# Fitting a nanobody to the helical face of FliS

The site on the flagellar secretion chaperone FliS poses a mixed chemical problem: leucines and a tyrosine lie among acidic side chains and arginines, so a binder has to cover nonpolar surface without leaving buried charges unpaired.

The target, from Pseudomonadota: MNKDAMQAYHQAGISSANYANPHQLILMLMDGALERVAKAKGAILQKALAEKGKHLSNTIMIISGLNDCLDMDAGGELSKNLSELYDYMRRRLLQANLDNDPDALDEVASLLNEIRSAWVAIPRPVQEAHGKNMYRQVAQALAD

The starting nanobody: EVQLVESGGGLVQAGGSLRLSCVASGITLENNPLAWYRQPPGNERDWVATIFKGMGFYADSVKGRFTVSRDNAKNTLYLQMNSLEPEDTATYYCWDYDNNIWGQGTLVTVSS

The predicted pose of the binder on its target:
């Protein structure tokens, strides 16, 4: 198990008892990141800078775990594009932390929600087939 | 010199459509994360849409009504705005994240 993936699970509050398959685990990571982005935006608006920093650091950790879950060998160009999108999100989160920028957080939340929606829409047979087809469907759905 | 120039703004009735253009010069827009922002009169700037490698992302308030796209051959970013509402009235800006360059803005006014 990749070290960054394990840290991302812990930052999202996921224990081994809470997941049954890779699709569900990734969905729970996405939900954990979305929750923390919302909390960070609330903290910026309340001027609670220590809470903002905590939530943004946790979000960056979770997105790093999502990036590490990509199958670069099996996914090729599509996994590379999604990895670059996750990298963009982390850079926006770092900038939002530096500038206390709620607009950057809205952008990241929208990006995460679109990836999540594409992930949720993956047909059950594809989820159960175990493989790169899940990431291909996400990347194709986001390109539409 | 490096510039982004927006065009296509104007006065439109509610329910109408407009297409905004953002033409780049001095840089190539291919593969850059590109965004549209808007600033309503007397309010703070709001994020509207982002395009990244052909994937479009939208604020909830415009989702389903606005479409972001790019034409790499013309070095141009587009925002197709449909079903416009008075709340869409704002100055619209394009933004290139990698170069941190903003356009001058184009005013969109949606009347009741």

Numbering is sequential along each chain and follows no antibody scheme. Every structure and binding change here is computed, not measured.

At the start, the nanobody's CDR2 lies across target Leu85 and Leu111, CDR1 touches target Tyr88, and CDR3 meets target Arg91 and Arg92. Each round alters the working design, the best one so far.

1. For P33F/M55Q, the predicted effect on binding is an increase, and this becomes the working design. In CDR1, Phe33 keeps proline's contact with target Tyr88 and also reaches Leu85. In CDR2, Gln55 rests on target Leu142 as methionine did, while Lys53 moves its salt bridge from target Glu84 to Glu77. The added nonpolar contact may help, but neither change is isolated.

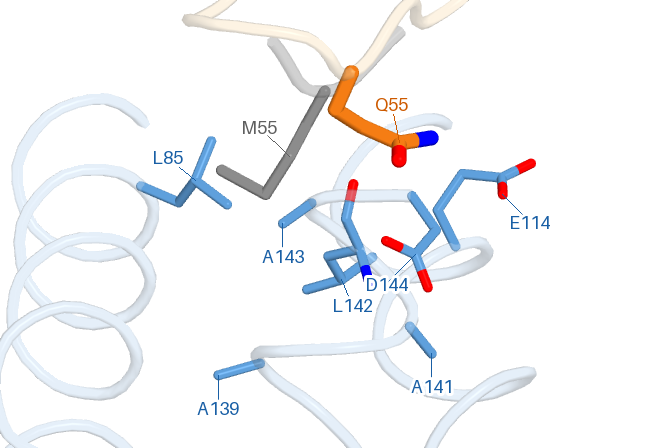
M55Q near target Glu114, Leu142 and Ala143, with the old side chain gray, the new one orange and the target's residues blue. Here and below, any dashes link polar atoms that lie close in one sampled model; the description keeps to bonds found in a majority of the models.

2. With F33I/F52Y, predicted affinity falls sharply, and the pair is dropped. Binder Phe33 and CDR2's Phe52 share target Leu85, with Phe52 also against Asn81 and Glu84. The variant cannot be placed reliably, so there are no new contacts to distinguish the lost ring from the added hydroxyl.

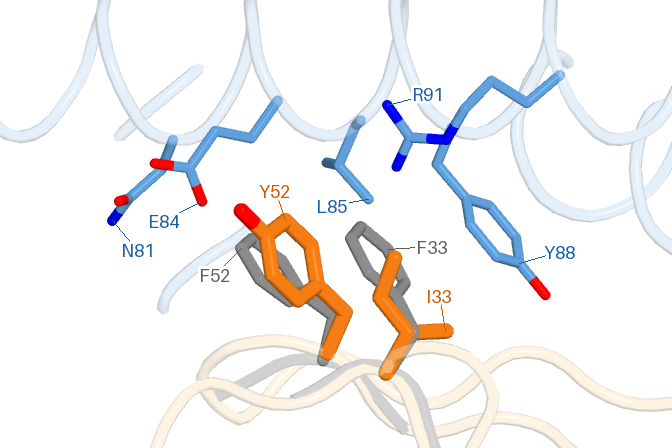
F33I/F52Y laid onto the earlier pose, beside target Glu84, Leu85 and Tyr88.

3. Upon F57R/Y58T, the complex is predicted to form far less readily, with no dependable geometry. In CDR2, Phe57 covers target Leu85, Ser110, Leu111 and Glu114, and Tyr58 makes a backbone hydrogen bond to Ser110. Threonine could in principle keep that bond, so putting a charge against the leucines is the likelier problem.

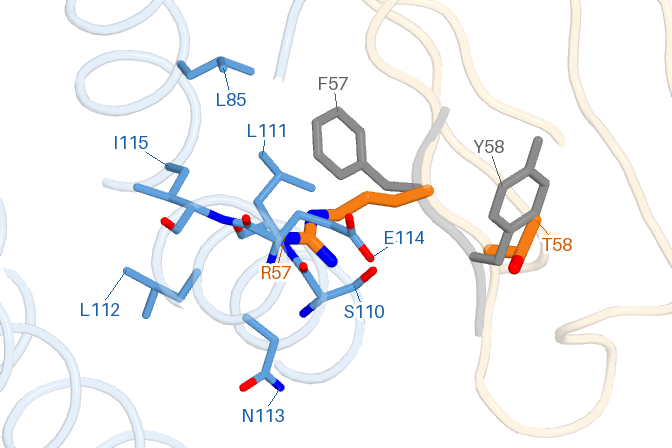
F57R/Y58T superimposed on the earlier pose, near target Leu85, Ser110 and Leu111.

4. Carrying K53D/D98S, the nanobody is expected to bind much less readily, and its position becomes uncertain. Its Lys53 pairs with target Glu77 and hydrogen-bonds to Asn81, whereas Asp98 in CDR3 has no persistent partner in this working design. Reversing the charge at 53 probably turns attraction into repulsion.

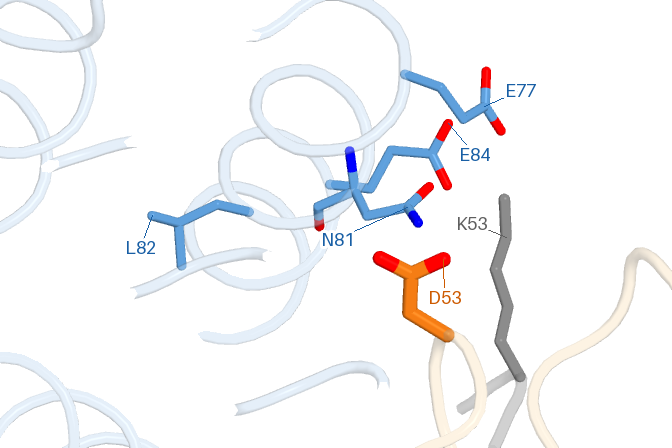
K53D laid onto the earlier pose, facing target Glu77, Asn81 and Glu84.

5. F57D/Y97I takes predicted binding far down from the working design, leaving no trustworthy arrangement. Aspartate would bring a carboxylate to the target leucines under binder Phe57. In CDR3, Tyr97 lies against target Tyr88, Arg91 and Arg92 and hydrogen-bonds to Arg91, and isoleucine has neither its flat face nor its hydroxyl. Either change could be costly.

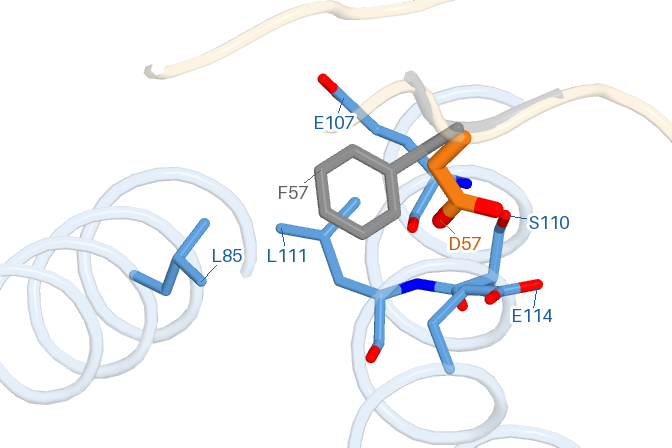
F57D overlaid on the earlier pose, among target Leu85, Glu107, Leu111 and Glu114.

6. Modelling places T50H far below the working design. In CDR2, Thr50 sits against target Glu107 and hydrogen-bonds to it. The histidine variant finds no convincing fit, plausibly because an imidazole is too large to donate that bond from the same spot.

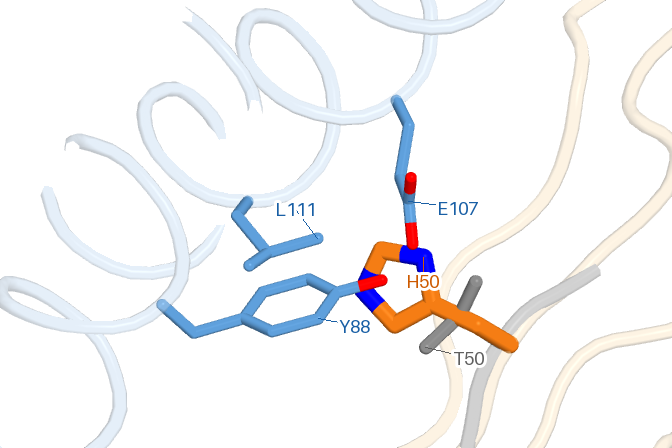
T50H laid onto the earlier pose, with target Tyr88, Glu107 and Leu111.

7. For F33G/F57S/Y58F, the computed effect on binding is a large decrease, and the interface is unresolved. Glycine and serine remove the binder rings covering target Leu85, Tyr88 and Leu111. That seems more serious than losing the hydroxyl of Tyr58, whose bond to target Ser110 is a backbone one.

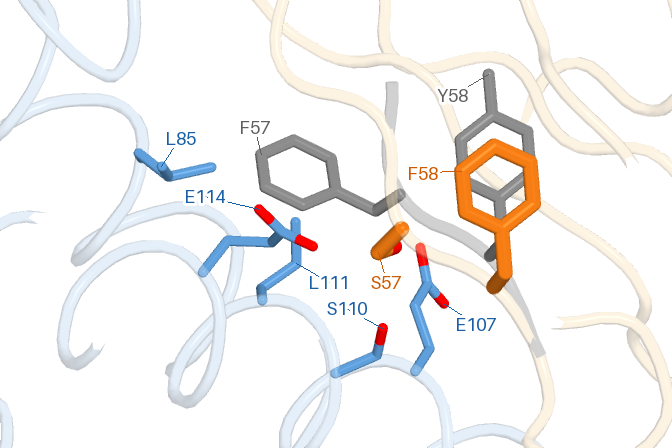
F57S/Y58F beside target Leu85, Ser110 and Leu111.

8. With F52Y/Q55H/Y97F, predicted affinity drops steeply. The binder gains a hydroxyl near target Glu84, puts an imidazole by Leu142, and loses the hydroxyl that may supply its bond to Arg91. Without a reliable complex, the loss cannot be apportioned.

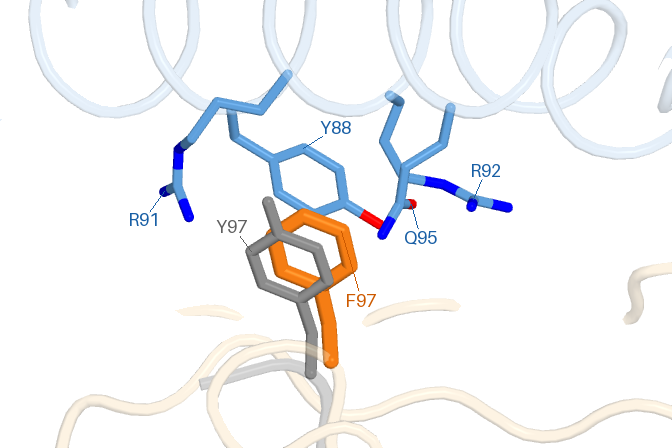
Y97F among target Tyr88, Arg91, Arg92 and Gln95.

9. Upon F52V/Y58F/Y97M, the complex is expected to form much less readily, and no clear binding mode emerges. Valine has less reach toward target Leu85 than binder Phe52, and methionine replaces the ring against target Tyr88 and the arginines with a flexible chain. Lost aromatic packing is a reasonable explanation.

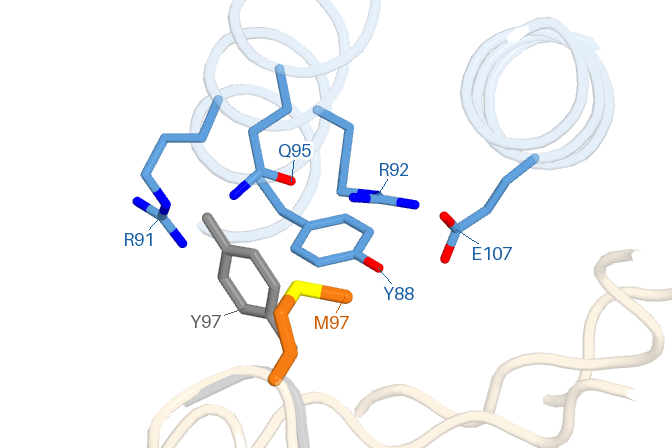
Y97M superimposed on the earlier pose, near target Tyr88, Arg91 and Arg92.

10. Carrying F52R, the nanobody is predicted to bind far less readily and cannot be positioned with confidence. Arginine might seem a good partner for target Glu84, but binder Phe52 also covers Leu85. A possible salt bridge apparently does not repay the loss of the ring.

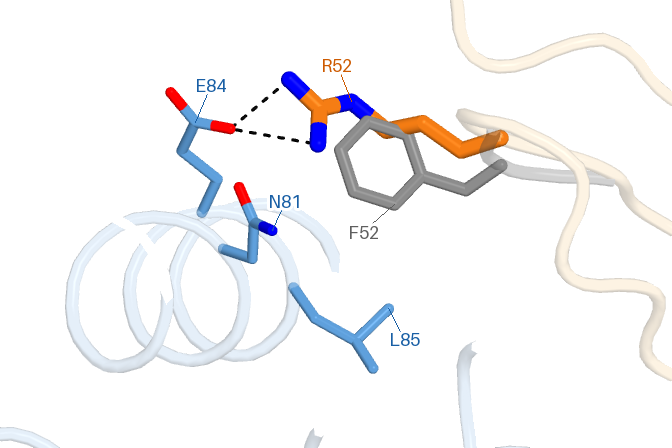
F52R beside target Asn81, Glu84 and Leu85.

11. Q55L takes predicted binding up from the working design and is carried forward. Binder Leu55 keeps glutamine's contact with target Leu142 and adds Ala143. Both are nonpolar, so a hydrocarbon side chain probably suits them better than an amide that must shed water to pack there.

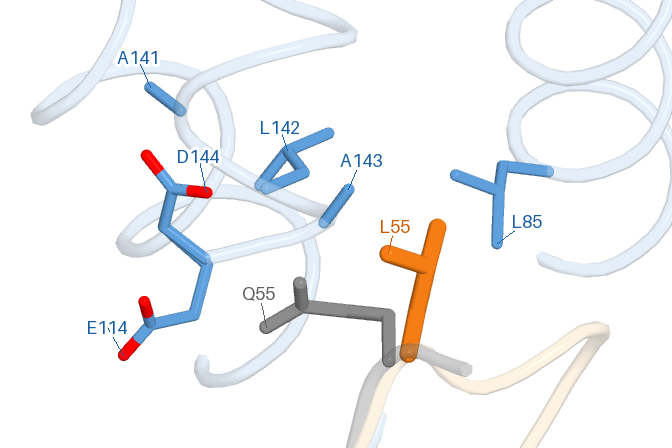
Q55L near target Leu85, Glu114, Leu142 and Ala143.

12. Modelling puts F33L/F57I/Y97I far beneath the new working design, with no settled orientation. The binder rings lying on target Leu85, Tyr88, Leu111 and the arginines all become branched aliphatic groups. This suggests that hydrophobicity alone is not enough, and that size or flatness matters at one or more of these positions.

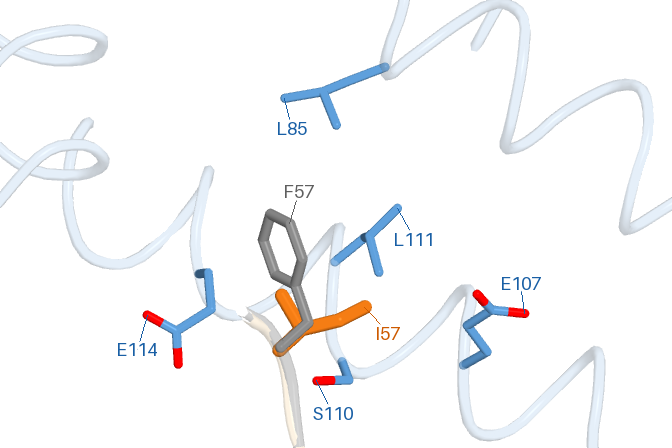
F57I laid onto the earlier pose, near target Leu85, Leu111 and Glu114.

13. For F52Y/Y58H, the predicted effect on binding is a large decrease. Binder Tyr52 stays on target Glu84 and Leu85 but leaves Asn81, His58 keeps the backbone bond to Ser110, and Leu55 picks up Leu85. Such modest shifts do not explain the size of the loss.

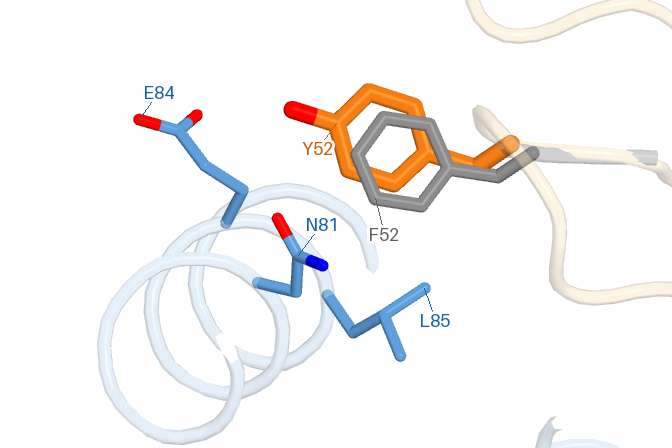
F52Y against target Asn81, Glu84 and Leu85.

14. With F33Y/L55Y/F57R, computed affinity is much lower, and no credible complex results. The binder adds a hydroxyl near target Leu85 and Tyr88, bulk at Leu142 and Ala143, and a charge over Leu111. Arg57 is suspect, as in round 3, but again comes with other changes.

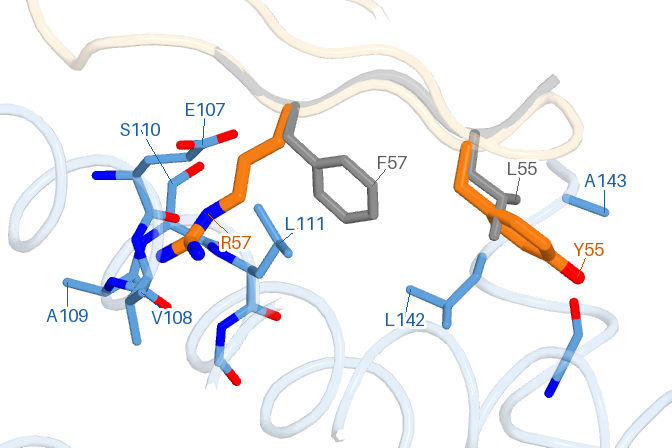
L55Y/F57R overlaid on the earlier pose, near target Glu107, Leu111, Leu142 and Ala143.

15. Upon F52Y alone, the complex is predicted to form far less readily. Binder Tyr52 loses target Asn81, yet keeps Glu84 and Leu85 and even hydrogen-bonds to Glu84, while Leu55 again gains Leu85. The contacts do not account for the drop, but in this background the hydroxyl is enough to cause it, perhaps through crowding.

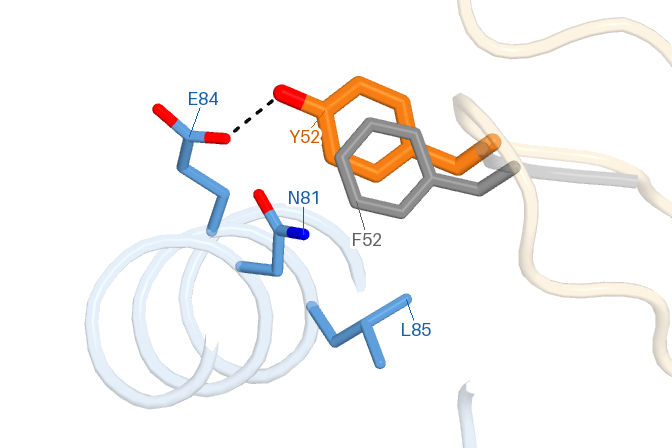
F52Y with target Asn81, Glu84 and Leu85.

16. Carrying F33S/K53S/Y97E, the nanobody is expected to bind much less readily, and its placement is unreliable. It gives up the ring on target Leu85 and Tyr88, the lysine now paired with Glu84, and the tyrosine against Arg91 and Arg92. Any attraction between binder Glu97 and those arginines seems insufficient to compensate.

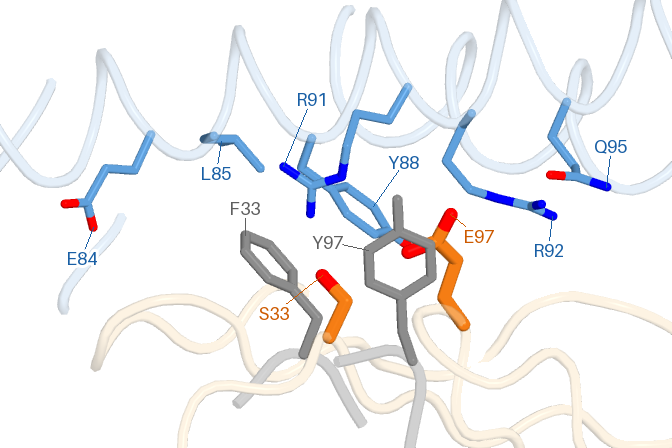
F33S/Y97E near target Leu85, Tyr88, Arg91 and Arg92.

17. N31D/F33P/F52Y moves predicted binding up from the working design, and all three changes are kept. In CDR1, position 31 has no lasting target contact before or after, and the restored Pro33 touches Tyr88 but releases Leu85. Binder Tyr52 now lies on target Leu85 and Tyr88, the pair Phe33 had covered. Around it, Lys53 leans on target Glu84 and Leu85 and loses its bond to Asn81, Leu55 trades Ala143 for Glu114, and Phe57 leaves Leu85. Proline may make room for the tyrosine in a way that phenylalanine and isoleucine do not, though a contribution from Asp31 cannot be excluded.

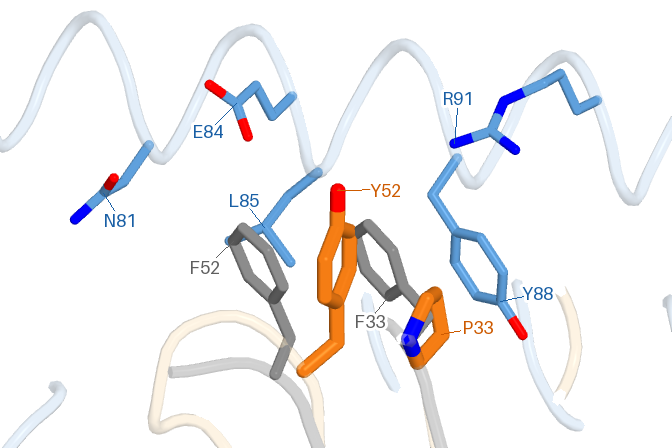
F33P/F52Y beside target Glu84, Leu85 and Tyr88.

18. Modelling ranks L55Q/G56T far below the working design, with no well-defined complex. Binder Leu55 rests on target Glu114 and Leu142, while neighbouring Gly56 only grazes Glu114. Glutamine reverses the favorable change of round 11, and threonine may also crowd the site or strain the CDR2 backbone.

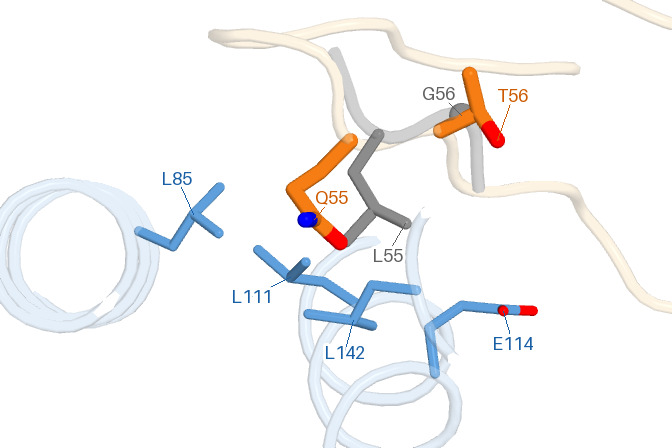
L55Q/G56T laid onto the earlier pose, near target Leu111, Glu114 and Leu142.

The best design is that of round 17. It differs from the start by N31D/F52Y/M55L and is predicted to bind far better, through a confidently modelled interface.

Its sequence: EVQLVESGGGLVQAGGSLRLSCVASGITLEDNPLAWYRQPPGNERDWVATIYKGLGFYADSVKGRFTVSRDNAKNTLYLQMNSLEPEDTATYYCWDYDNNIWGQGTLVTVSS

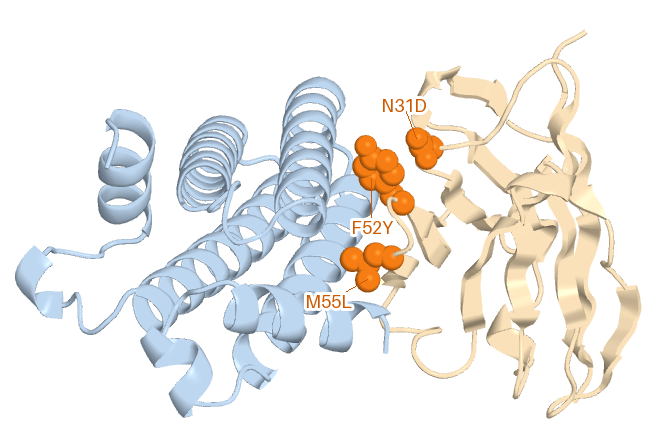
The final complex, with FliS pale blue, the nanobody pale orange and the side chains that differ from the start as orange spheres.

On this target, the predictions favor aromatic cover for the helical face: binder Phe57 over target Tyr88 and Leu111, Tyr97 against Tyr88 and Arg92, and a ring at 52 on Leu85. Binder positions 33 and 52 are best chosen together, since Tyr52 is favored only alongside Pro33 and Asp31. At 55, leucine is preferred to glutamine beside target Leu142.

Around that core, they favor small, polar Thr50 at target Glu107 and probably a positive Lys53 near Glu84. The model also pairs binder Asp98 with target Arg91 and keeps the backbone bond between Tyr58 and target Ser110. Framework residues Tyr37, Trp47 and Lys63 and CDR3's Trp95 make contacts too, but are untested.

The predictions argue against histidine at 50, arginine at 52, and tyrosine at 52 while Phe33 remains. Less firmly, because those changes come in groups, they also disfavor an acid at 53 and charged, small or aliphatic replacements for the rings at 57 and 97.